User: What chemical problem does this site pose for a binder? The target is an activator of Hsp90 ATPase homologue 1/2-like C-terminal domain-containing protein from bacteria, and the binder is a nanobody.

Advisor: The site is mixed. Target residues W40, F68, F70 and W125 offer aromatic surface, while D63, E113 and E115 bring negative charge and R91 a positive one. A binder has to cover the greasy parts without stranding charges. Everything we discuss, from the structures to the verdicts on binding, is computed from predicted models, not measured at a bench.

User: Here are the sequences, with each chain numbered sequentially from its first residue.
Target: MKESDRIKVSVMVEAPLDFVWTCWVTPKHITQWNHASPDWHTPGATNDLKEDGRFSYRMEAKDGSVGFDFEGTYTEIKEKERIAFTLDDGRGVRVLFIPKEDGVLVEETFDPEEENSKELQRSGWQAILNSFKTYVESKNK
Starting nanobody: QVQLQESGGGLVQPGGSLRLSCAASGTDSLLIDLGWYRQAPGKERELVASIMLFGAKFYAESVEGRFTISRDNVKNTLYLQMNSLKPEDTAMYYCRDFSSLSWGQGTQVTVSS

The predicted pose of the binder on its target:
């Protein structure tokens, strides 16, 4: 897919790089931040963080009425710098961890799916990043 | 404050088609995770179809291949295209926003000769 067709979202996390990385990759943390709204949660996560390793995050509405698995296979891991993976439908995702003076810029670039508008996808992925920022900063005190 | 209004129900013969619409609005939900439920007389509401974040879709086995969920993001409208309707599809159909857990008022679909 052309880079111009990909969607990019980002958030500035005011925390040390080591802690930002740990919160991103550790299942116990992932289950606390991985939701786009407060009426959803991630009751379980697994993460085999290596090339060709798999992750799986179970995402559910809190009332249990509906859920799905967000799953993929890692294609590149560069500790505390970059993660890339392919979702099970072939869509690619890249995550960058960019040190800044006052924190870490976390940037996701992903291939869009065809069911939702790009604007809706951007909003959903951004909301999860915002949840991540809030979680990490609350734990870094 | 999510508001959901269903429309497009009605009476149709077996084998016919209907398209249901759900106008969704609100300031306290992203309106990303939406779905259709139905409730036949004497039965509990059942999930019929949903469209969710990352492009995840679900269809109940009883409607797969016949019903299609979609959305018009310009109008903030969720659709359910129902083809090859059967008497067993007769129910009140409800739109739901899974992010706020809100329900619409429902629209009646009746499939009979």
């Amino acid at each position: 897919m052309k880079e111009s067709d990909r969607i990019k979202v980002s958030v500035m996390v005011e925390a040390p790089l080591d802690f930002v990385w740990t919160c991103w990759v550790t299942p116990k943390h992932i289950t606390q931040w991985n939701h786009a709204s407060p009426d959803w949660h991630t009751p379980g996560a697994t993460n085999d963080l290596k090339e060709d390793g798999r992750f799986s995050y179970r995402m559910e509405a809190k009332d249990g009425s509906v859920g799905f698995d967000f799953e993929g296979t890692y294609t590149e891991i560069k500790e505390k710098e970059r993660i890339a993976f392919t979702l099970d439908d072939g869509r690619g995702v890249r995550v960058l961890f960019i040190p800044k003076e006052d924190g870490v810029l976390v940037e996701e670039t992903f291939d869009p799916e065809e069911e939702n508008s790009k604007e809706l996808q951007r909003s959903g992925w951004q909301a999860i990043l915002n949840s991540f920022k809030t979680y990490v900063e609350s734990k870094n005190k | 404050q999510v508001q959901l209004q269903e429309s497009g129900g009605g009476l149709v013969q077996p084998g016919g088609s209907l398209r249901l619409s759900c106008a969704a609005s609100g300031t306290d939900s992203l309106l990303i995770d939406l779905g259709w439920y139905r409730q036949a007389p004497g039965k509990e509401r059942e999930l019929v179809a949903s469209i969710m974040l990352f492009g995840a879709k679900f269809y109940a086995e009883s409607v797969e291949g016949r019903f299609t969920i979609s959305r018009d993001n310009v109008k903030n409208t969720l659709y359910l295209q129902m083809n090859s309707l059967k008497p067993e599809d007769t129910a009140m159909y409800y739109c739901r926003d899974f992010s706020s857990l809100s329900w619409g008022q429902g629209t009646q679909v009746t499939v009979s000769s």
The first variant makes two changes, L30->R in CDR1 and L101->K in CDR3. What do those leucines do?

Advisor: In the starting design, which is the first incumbent, L30 packs against target S123 and L101 against target D39. The variant is predicted to bind far more weakly, so the incumbent stays. The model gives no reliable placement for either new side chain. Swapping two nonpolar residues for charged ones probably costs more than K101 could recover near D39, but the pair can't be separated.

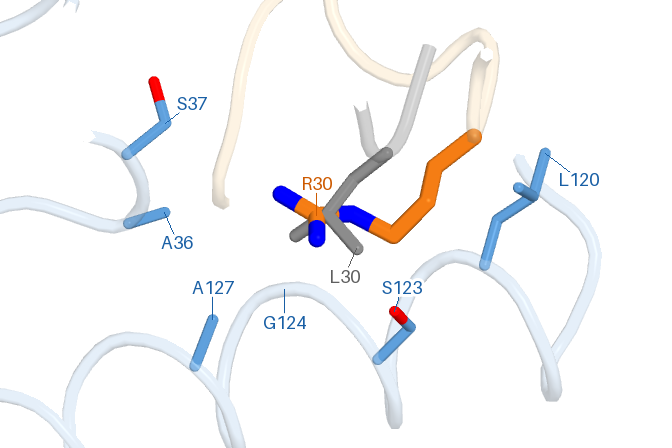
Close-up of L30->R, with the old side chain gray, the new one orange and target residues A36, S37, L120, S123, G124 and A127 blue. Throughout, dashed lines are the polar contacts of just the one model drawn; the discussion ignores those that don't recur across predictions.

User: Next, G55->Y in CDR2 with S99->I in CDR3. Could the extra bulk find something to hold?

Advisor: Both old residues work through their backbones: G55 hydrogen-bonds to target E113, and S99 to target S37. This variant is computed to be strongly unfavorable, and the incumbent holds. No dependable pose emerges, so the new contacts can't be read. Two larger side chains may crowd places where small residues let the backbone come close.

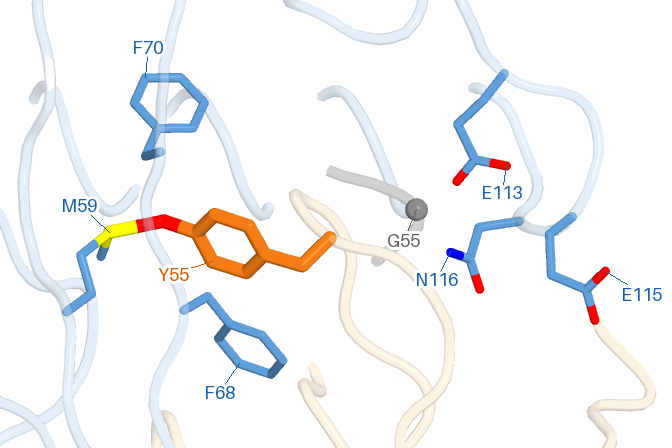
Close-up of G55->Y near target residues M59, F68, F70, E113, E115 and N116.

User: What about M52->F and A56->K, both in CDR2?

Advisor: M52 packs on target V66 and F68 and makes a backbone hydrogen bond to N116. A56 only packs on F68. Together the changes are predicted to stabilize the complex, by a plain margin, and both carry forward. F52 keeps the old contacts and adds W40; K56 still packs on F68 and now hydrogen-bonds to the backbone of D69. Binder R71 also packs on N116. A likely reason is that an aromatic ring suits this aromatic patch, though K56 may contribute as much.

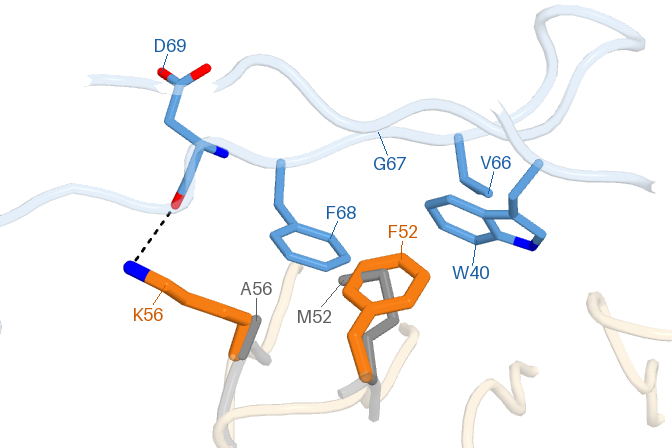
Close-up of M52->F and A56->K near target residues W40, V66, G67, F68 and D69.

User: On that new incumbent, try D33->I in CDR1, L53->K in CDR2 and F98->I in CDR3.

Advisor: D33 packs on target W40, L53 on G124, and F98 on W40 and V66. The variant is predicted to destabilize the complex severely, and the incumbent is unchanged. None of the three new residues is placed with confidence. Losing the F98 ring beside W40 could hurt, as could a charge at 53, but nothing here isolates either.

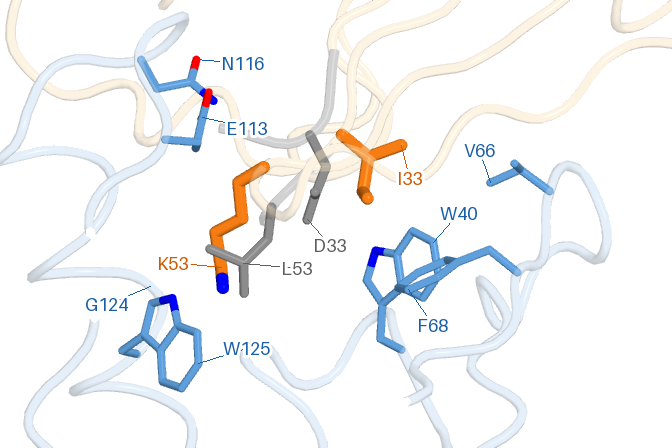
Close-up of L53->K and D33->I near target residues W40, V66, F68, E113, N116, G124 and W125.

User: Then L53->P, together with S100->N in CDR3?

Advisor: L53 packs on target G124, while S100 makes only slight contact with D39. The result is computed to be unfavorable by a large margin, so neither change is kept. Again the model settles on no trustworthy pose. Proline is rigid and may not suit this loop, but that is a guess the contacts can't confirm.

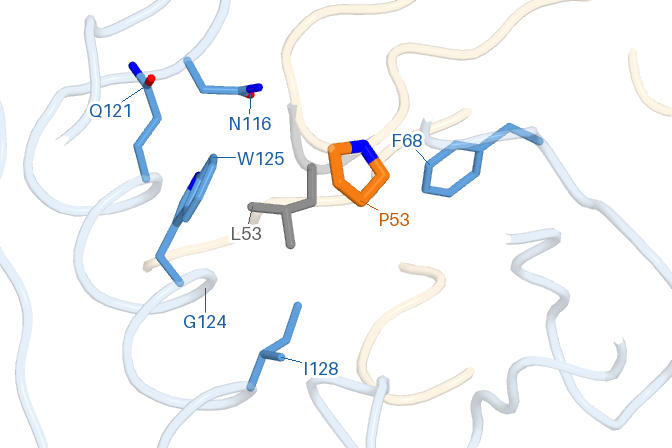
Close-up of L53->P near target residues F68, N116, Q121, G124, W125 and I128.

User: A gentler pair: I51->T in CDR2 and S99->T in CDR3.

Advisor: I51 grazes target E115 and N116, and S99 grazes S37, D39 and W40. The variant is predicted to be about neutral, and the incumbent stays. T99 gains a hydrogen bond to W40, but T51 has no lasting contact and R71 no longer packs on L120. The small gain and small losses may simply offset each other.

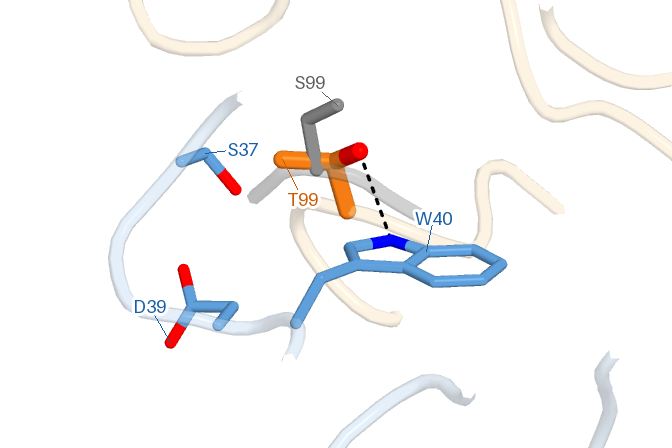
Close-up of S99->T near target residues S37, D39 and W40.

User: Now three neighbors in CDR2: F54->Y, G55->Y and K56->L.

Advisor: F54 sits among target M59, F68, F70 and W125, with a backbone hydrogen bond to R91. G55 has its backbone bond to E113, and K56 its packing on F68 and bond to the D69 backbone. This variant is predicted to bind much more weakly, and the incumbent survives. The new contacts can't be resolved. Tyrosine at 54 would put a polar hydroxyl into a largely nonpolar pocket, a plausible cost, yet all three changes are suspects.

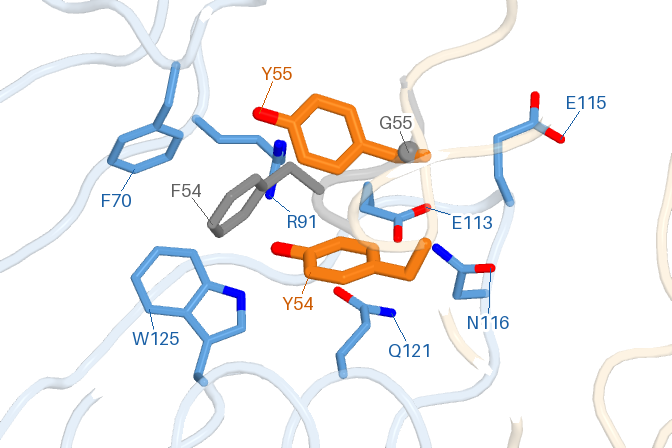
F54->Y and G55->Y, with the variant laid onto the earlier design's pose, near target residues F70, R91, E113, E115, N116, Q121 and W125.

User: Does K56 have to be lysine? Take K56->R with D33->S.

Advisor: K56 packs on target F68 and hydrogen-bonds to the D69 backbone; D33 packs on W40. The pair is computed to be highly unfavorable, so both are dropped. R56 reproduces the lysine's listed contacts, whereas S33 merely brushes W40, and R71 loses its packing on N116. The smaller serine's weaker cover of W40 is the more visible deficit, though arginine isn't cleared.

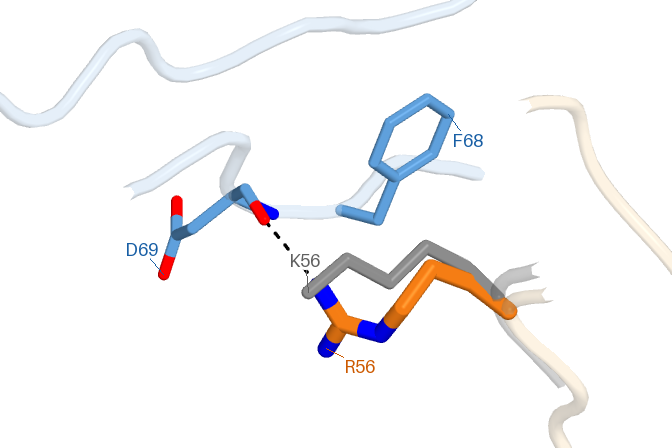
Close-up of K56->R near target residues F68 and D69.

User: And D33->T with the smallest step up from glycine, G55->S?

Advisor: D33 packs on target W40, and G55 offers its backbone to E113. The variant is predicted to destabilize the complex by a wide margin; the incumbent remains. T33 still packs on W40. S55 packs on E113, but the backbone hydrogen bond there is gone. R71 trades its N116 packing for a backbone bond to E115, and L30 reaches L120. Losing the bond at 55 may matter, since even a small side chain takes up room.

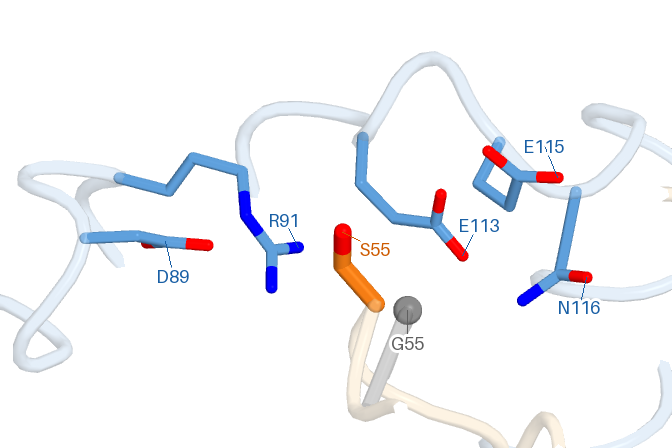
Close-up of G55->S near target residues D89, R91, E113, E115 and N116.

User: Back to CDR1, with L30->P and I32->F.

Advisor: L30 packs on target S123 and I32 on L120. Here the complex is predicted to bind more tightly, a plain gain, and both changes join the incumbent. P30 has only light contact with L120 and S123, but F32 spreads over A36, L120, S123, G124 and A127. N73 gains a hydrogen bond to S117 and packs on L120, L101 adds D63, and R71 lets go of N116. The larger ring's wider nonpolar cover is the likeliest source, with proline's share unknown.

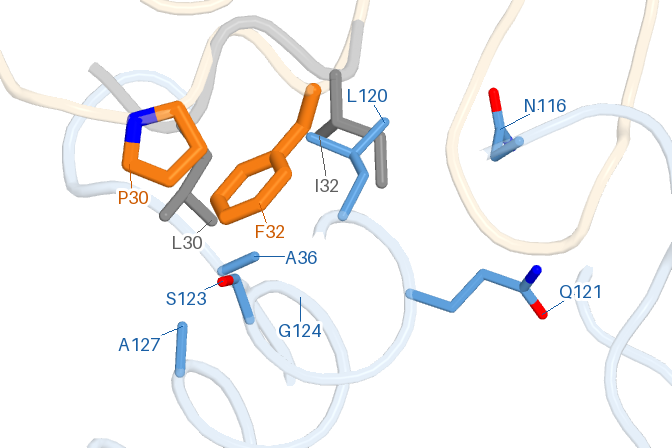
Close-up of I32->F and L30->P near target residues A36, N116, L120, Q121, S123, G124 and A127.

User: Then L31->I and D33->N in CDR1, plus S99->D in CDR3?

Advisor: L31 lightly touches target L120, D33 packs on W40, and S99 skims S37, D39 and W40. The variant is computed to be favorable, again plainly, and all three carry forward. I31 behaves as L31 did, and N33 still packs on W40. D99 packs on and hydrogen-bonds to S37, while P30 now packs on S123. One fitting explanation is that asparagine stays polar without placing a charge against W40; D99's new bond may help too.

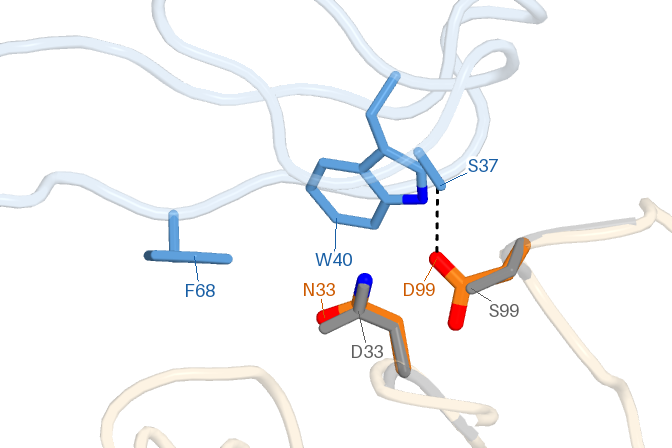
Close-up of S99->D and D33->N near target residues S37, W40 and F68.

User: Let me push those positions: N33->Y, F52->N and L101->G.

Advisor: N33 packs on target W40. F52 covers W40, V66 and F68 and keeps its backbone bond to N116, while L101 packs on D39 and D63. The variant is predicted to bind far more weakly, and the incumbent is retained. No new contact can be trusted. Replacing F52 and L101 removes much nonpolar surface, which probably hurts, though Y33 may share the blame.

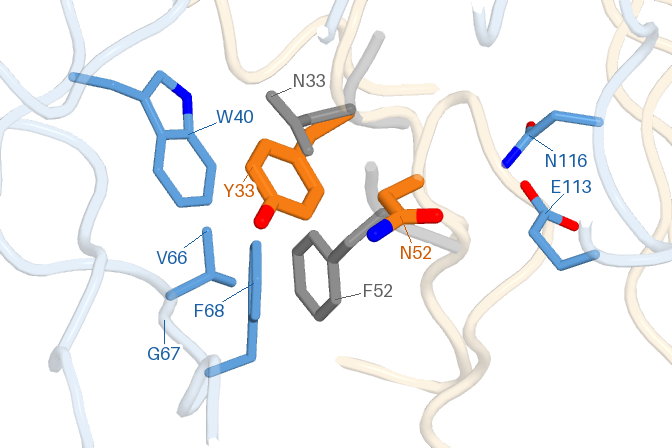
N33->Y and F52->N, with the variant laid onto the earlier design's pose, near target residues W40, V66, G67, F68, E113 and N116.

User: What if L101 grows instead, L101->F, with F58->M in CDR2 and S100->N in CDR3?

Advisor: L101 packs on target D39 and D63, S100 just reaches D39, and F58 has no lasting contact. The outcome is predicted to be essentially unchanged, so the incumbent stays. F101 adds A61, M58 brushes G67 and F68, and N100 acts like S100. D99 also bonds to W40, but R71 loses L120. The contacts don't show clearly why the additions bring no benefit.

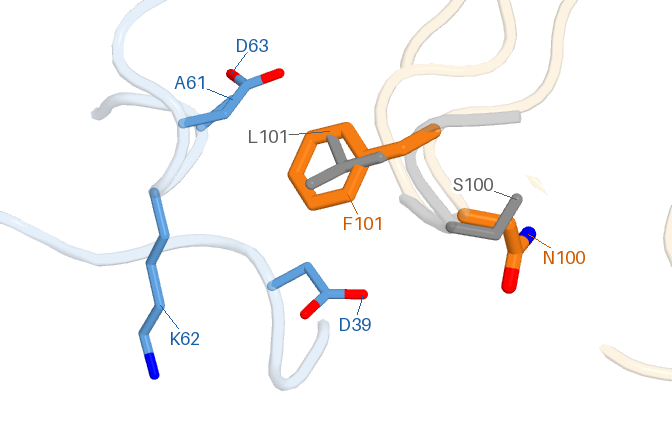
Close-up of L101->F and S100->N near target residues D39, A61, K62 and D63.

User: More aromatics, then: L53->F and G55->F in CDR2, with F98->Y in CDR3.

Advisor: L53 has loose contact with target A36, F68, G124 and I128. G55 supplies its backbone bond to E113, and F98 packs on W40 and V66 with a backbone bond to W40. This one is computed to be strongly unfavorable, and nothing is kept. F53 packs on G124 and W125, F55 on E113 and E115, and Y98 still on W40 and V66. But the backbone bonds from 55 and 98 disappear, as does K57's packing on E115. F55 also sets a greasy ring against two acids, a likely mismatch.

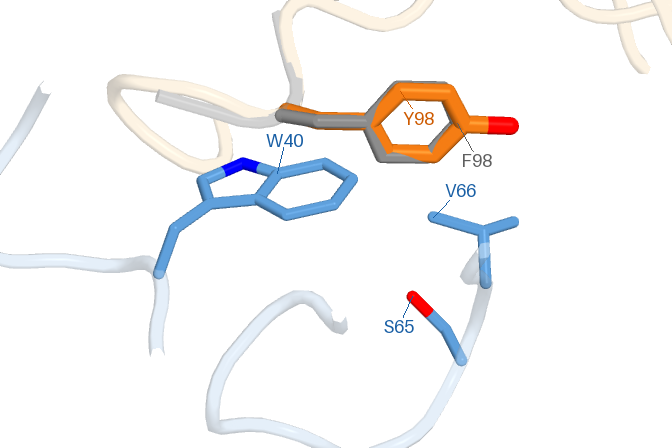
Close-up of F98->Y near target residues W40, S65 and V66.

User: If acids surround position 55, why not G55->R, alongside P30->Q?

Advisor: G55 bonds through its backbone to target E113, and P30 packs on S123. The variant is predicted to bind more weakly, a clear loss though not among the largest, and the incumbent stands. Q30 still packs on S123. R55 packs on E113 and forms a salt bridge with D89, but it also sits close to the target's positive R91, and F54 loses its backbone bond to R91. That repulsion plausibly offsets the new salt bridge.

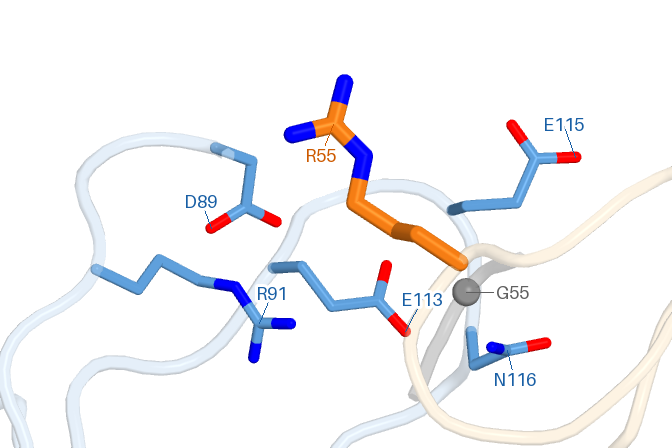
Close-up of G55->R near target residues D89, R91, E113, E115 and N116.

User: Which design is best overall, then?

Advisor: The incumbent that came out of the L31->I, D33->N and S99->D variant. It also carries L30->P, I32->F, M52->F and A56->K, and it is predicted to bind far more tightly than the starting design.
Best design: QVQLQESGGGLVQPGGSLRLSCAASGTDSPIFNLGWYRQAPGKERELVASIFLFGKKFYAESVEGRFTISRDNVKNTLYLQMNSLKPEDTAMYYCRDFDSLSWGQGTQVTVSS

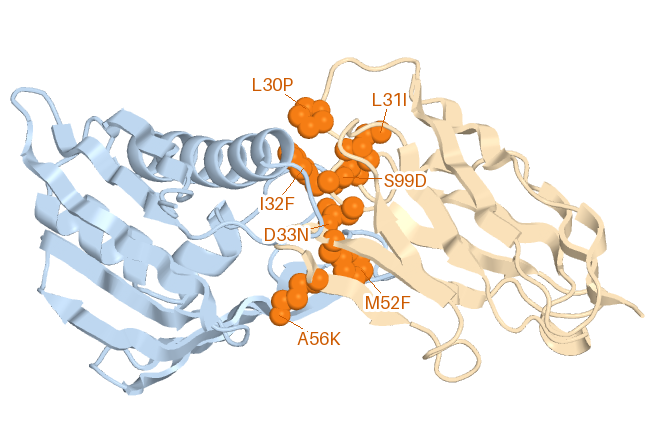
The whole complex, target pale blue and binder pale orange, with side chains that differ from the start as orange spheres.

User: So what does this target want from a binder?

Advisor: The predictions favor aromatic side chains at the core: F32 over the L120 to G124 stretch, F52 on W40, V66 and F68, F54 among F68, F70 and W125, and F98 on W40 and V66. Around them, positive residues meet the acids, with K57 pairing with E115 and R96 with D63, while K56 reaches the D69 backbone.

Position 55 favors glycine: every variant with tyrosine, serine, phenylalanine or arginine there loses, though always alongside other changes. Position 33 favors a modest polar residue, with asparagine in the best design; isoleucine, serine, threonine and tyrosine all appear in losing variants. Position 99 accepts threonine and does well with aspartate, while isoleucine appears in a loser. At 101, a nonpolar side chain looks right: leucine and phenylalanine score alike, while lysine and glycine come with large losses. Leucine at 53 is best left alone on present evidence.

Avoid bulk at 55, lost aromatic cover at 52, and charge placed without checking its neighbors, as R55 beside R91 suggests. Because most changes came in groups, treat these as leanings to test one at a time.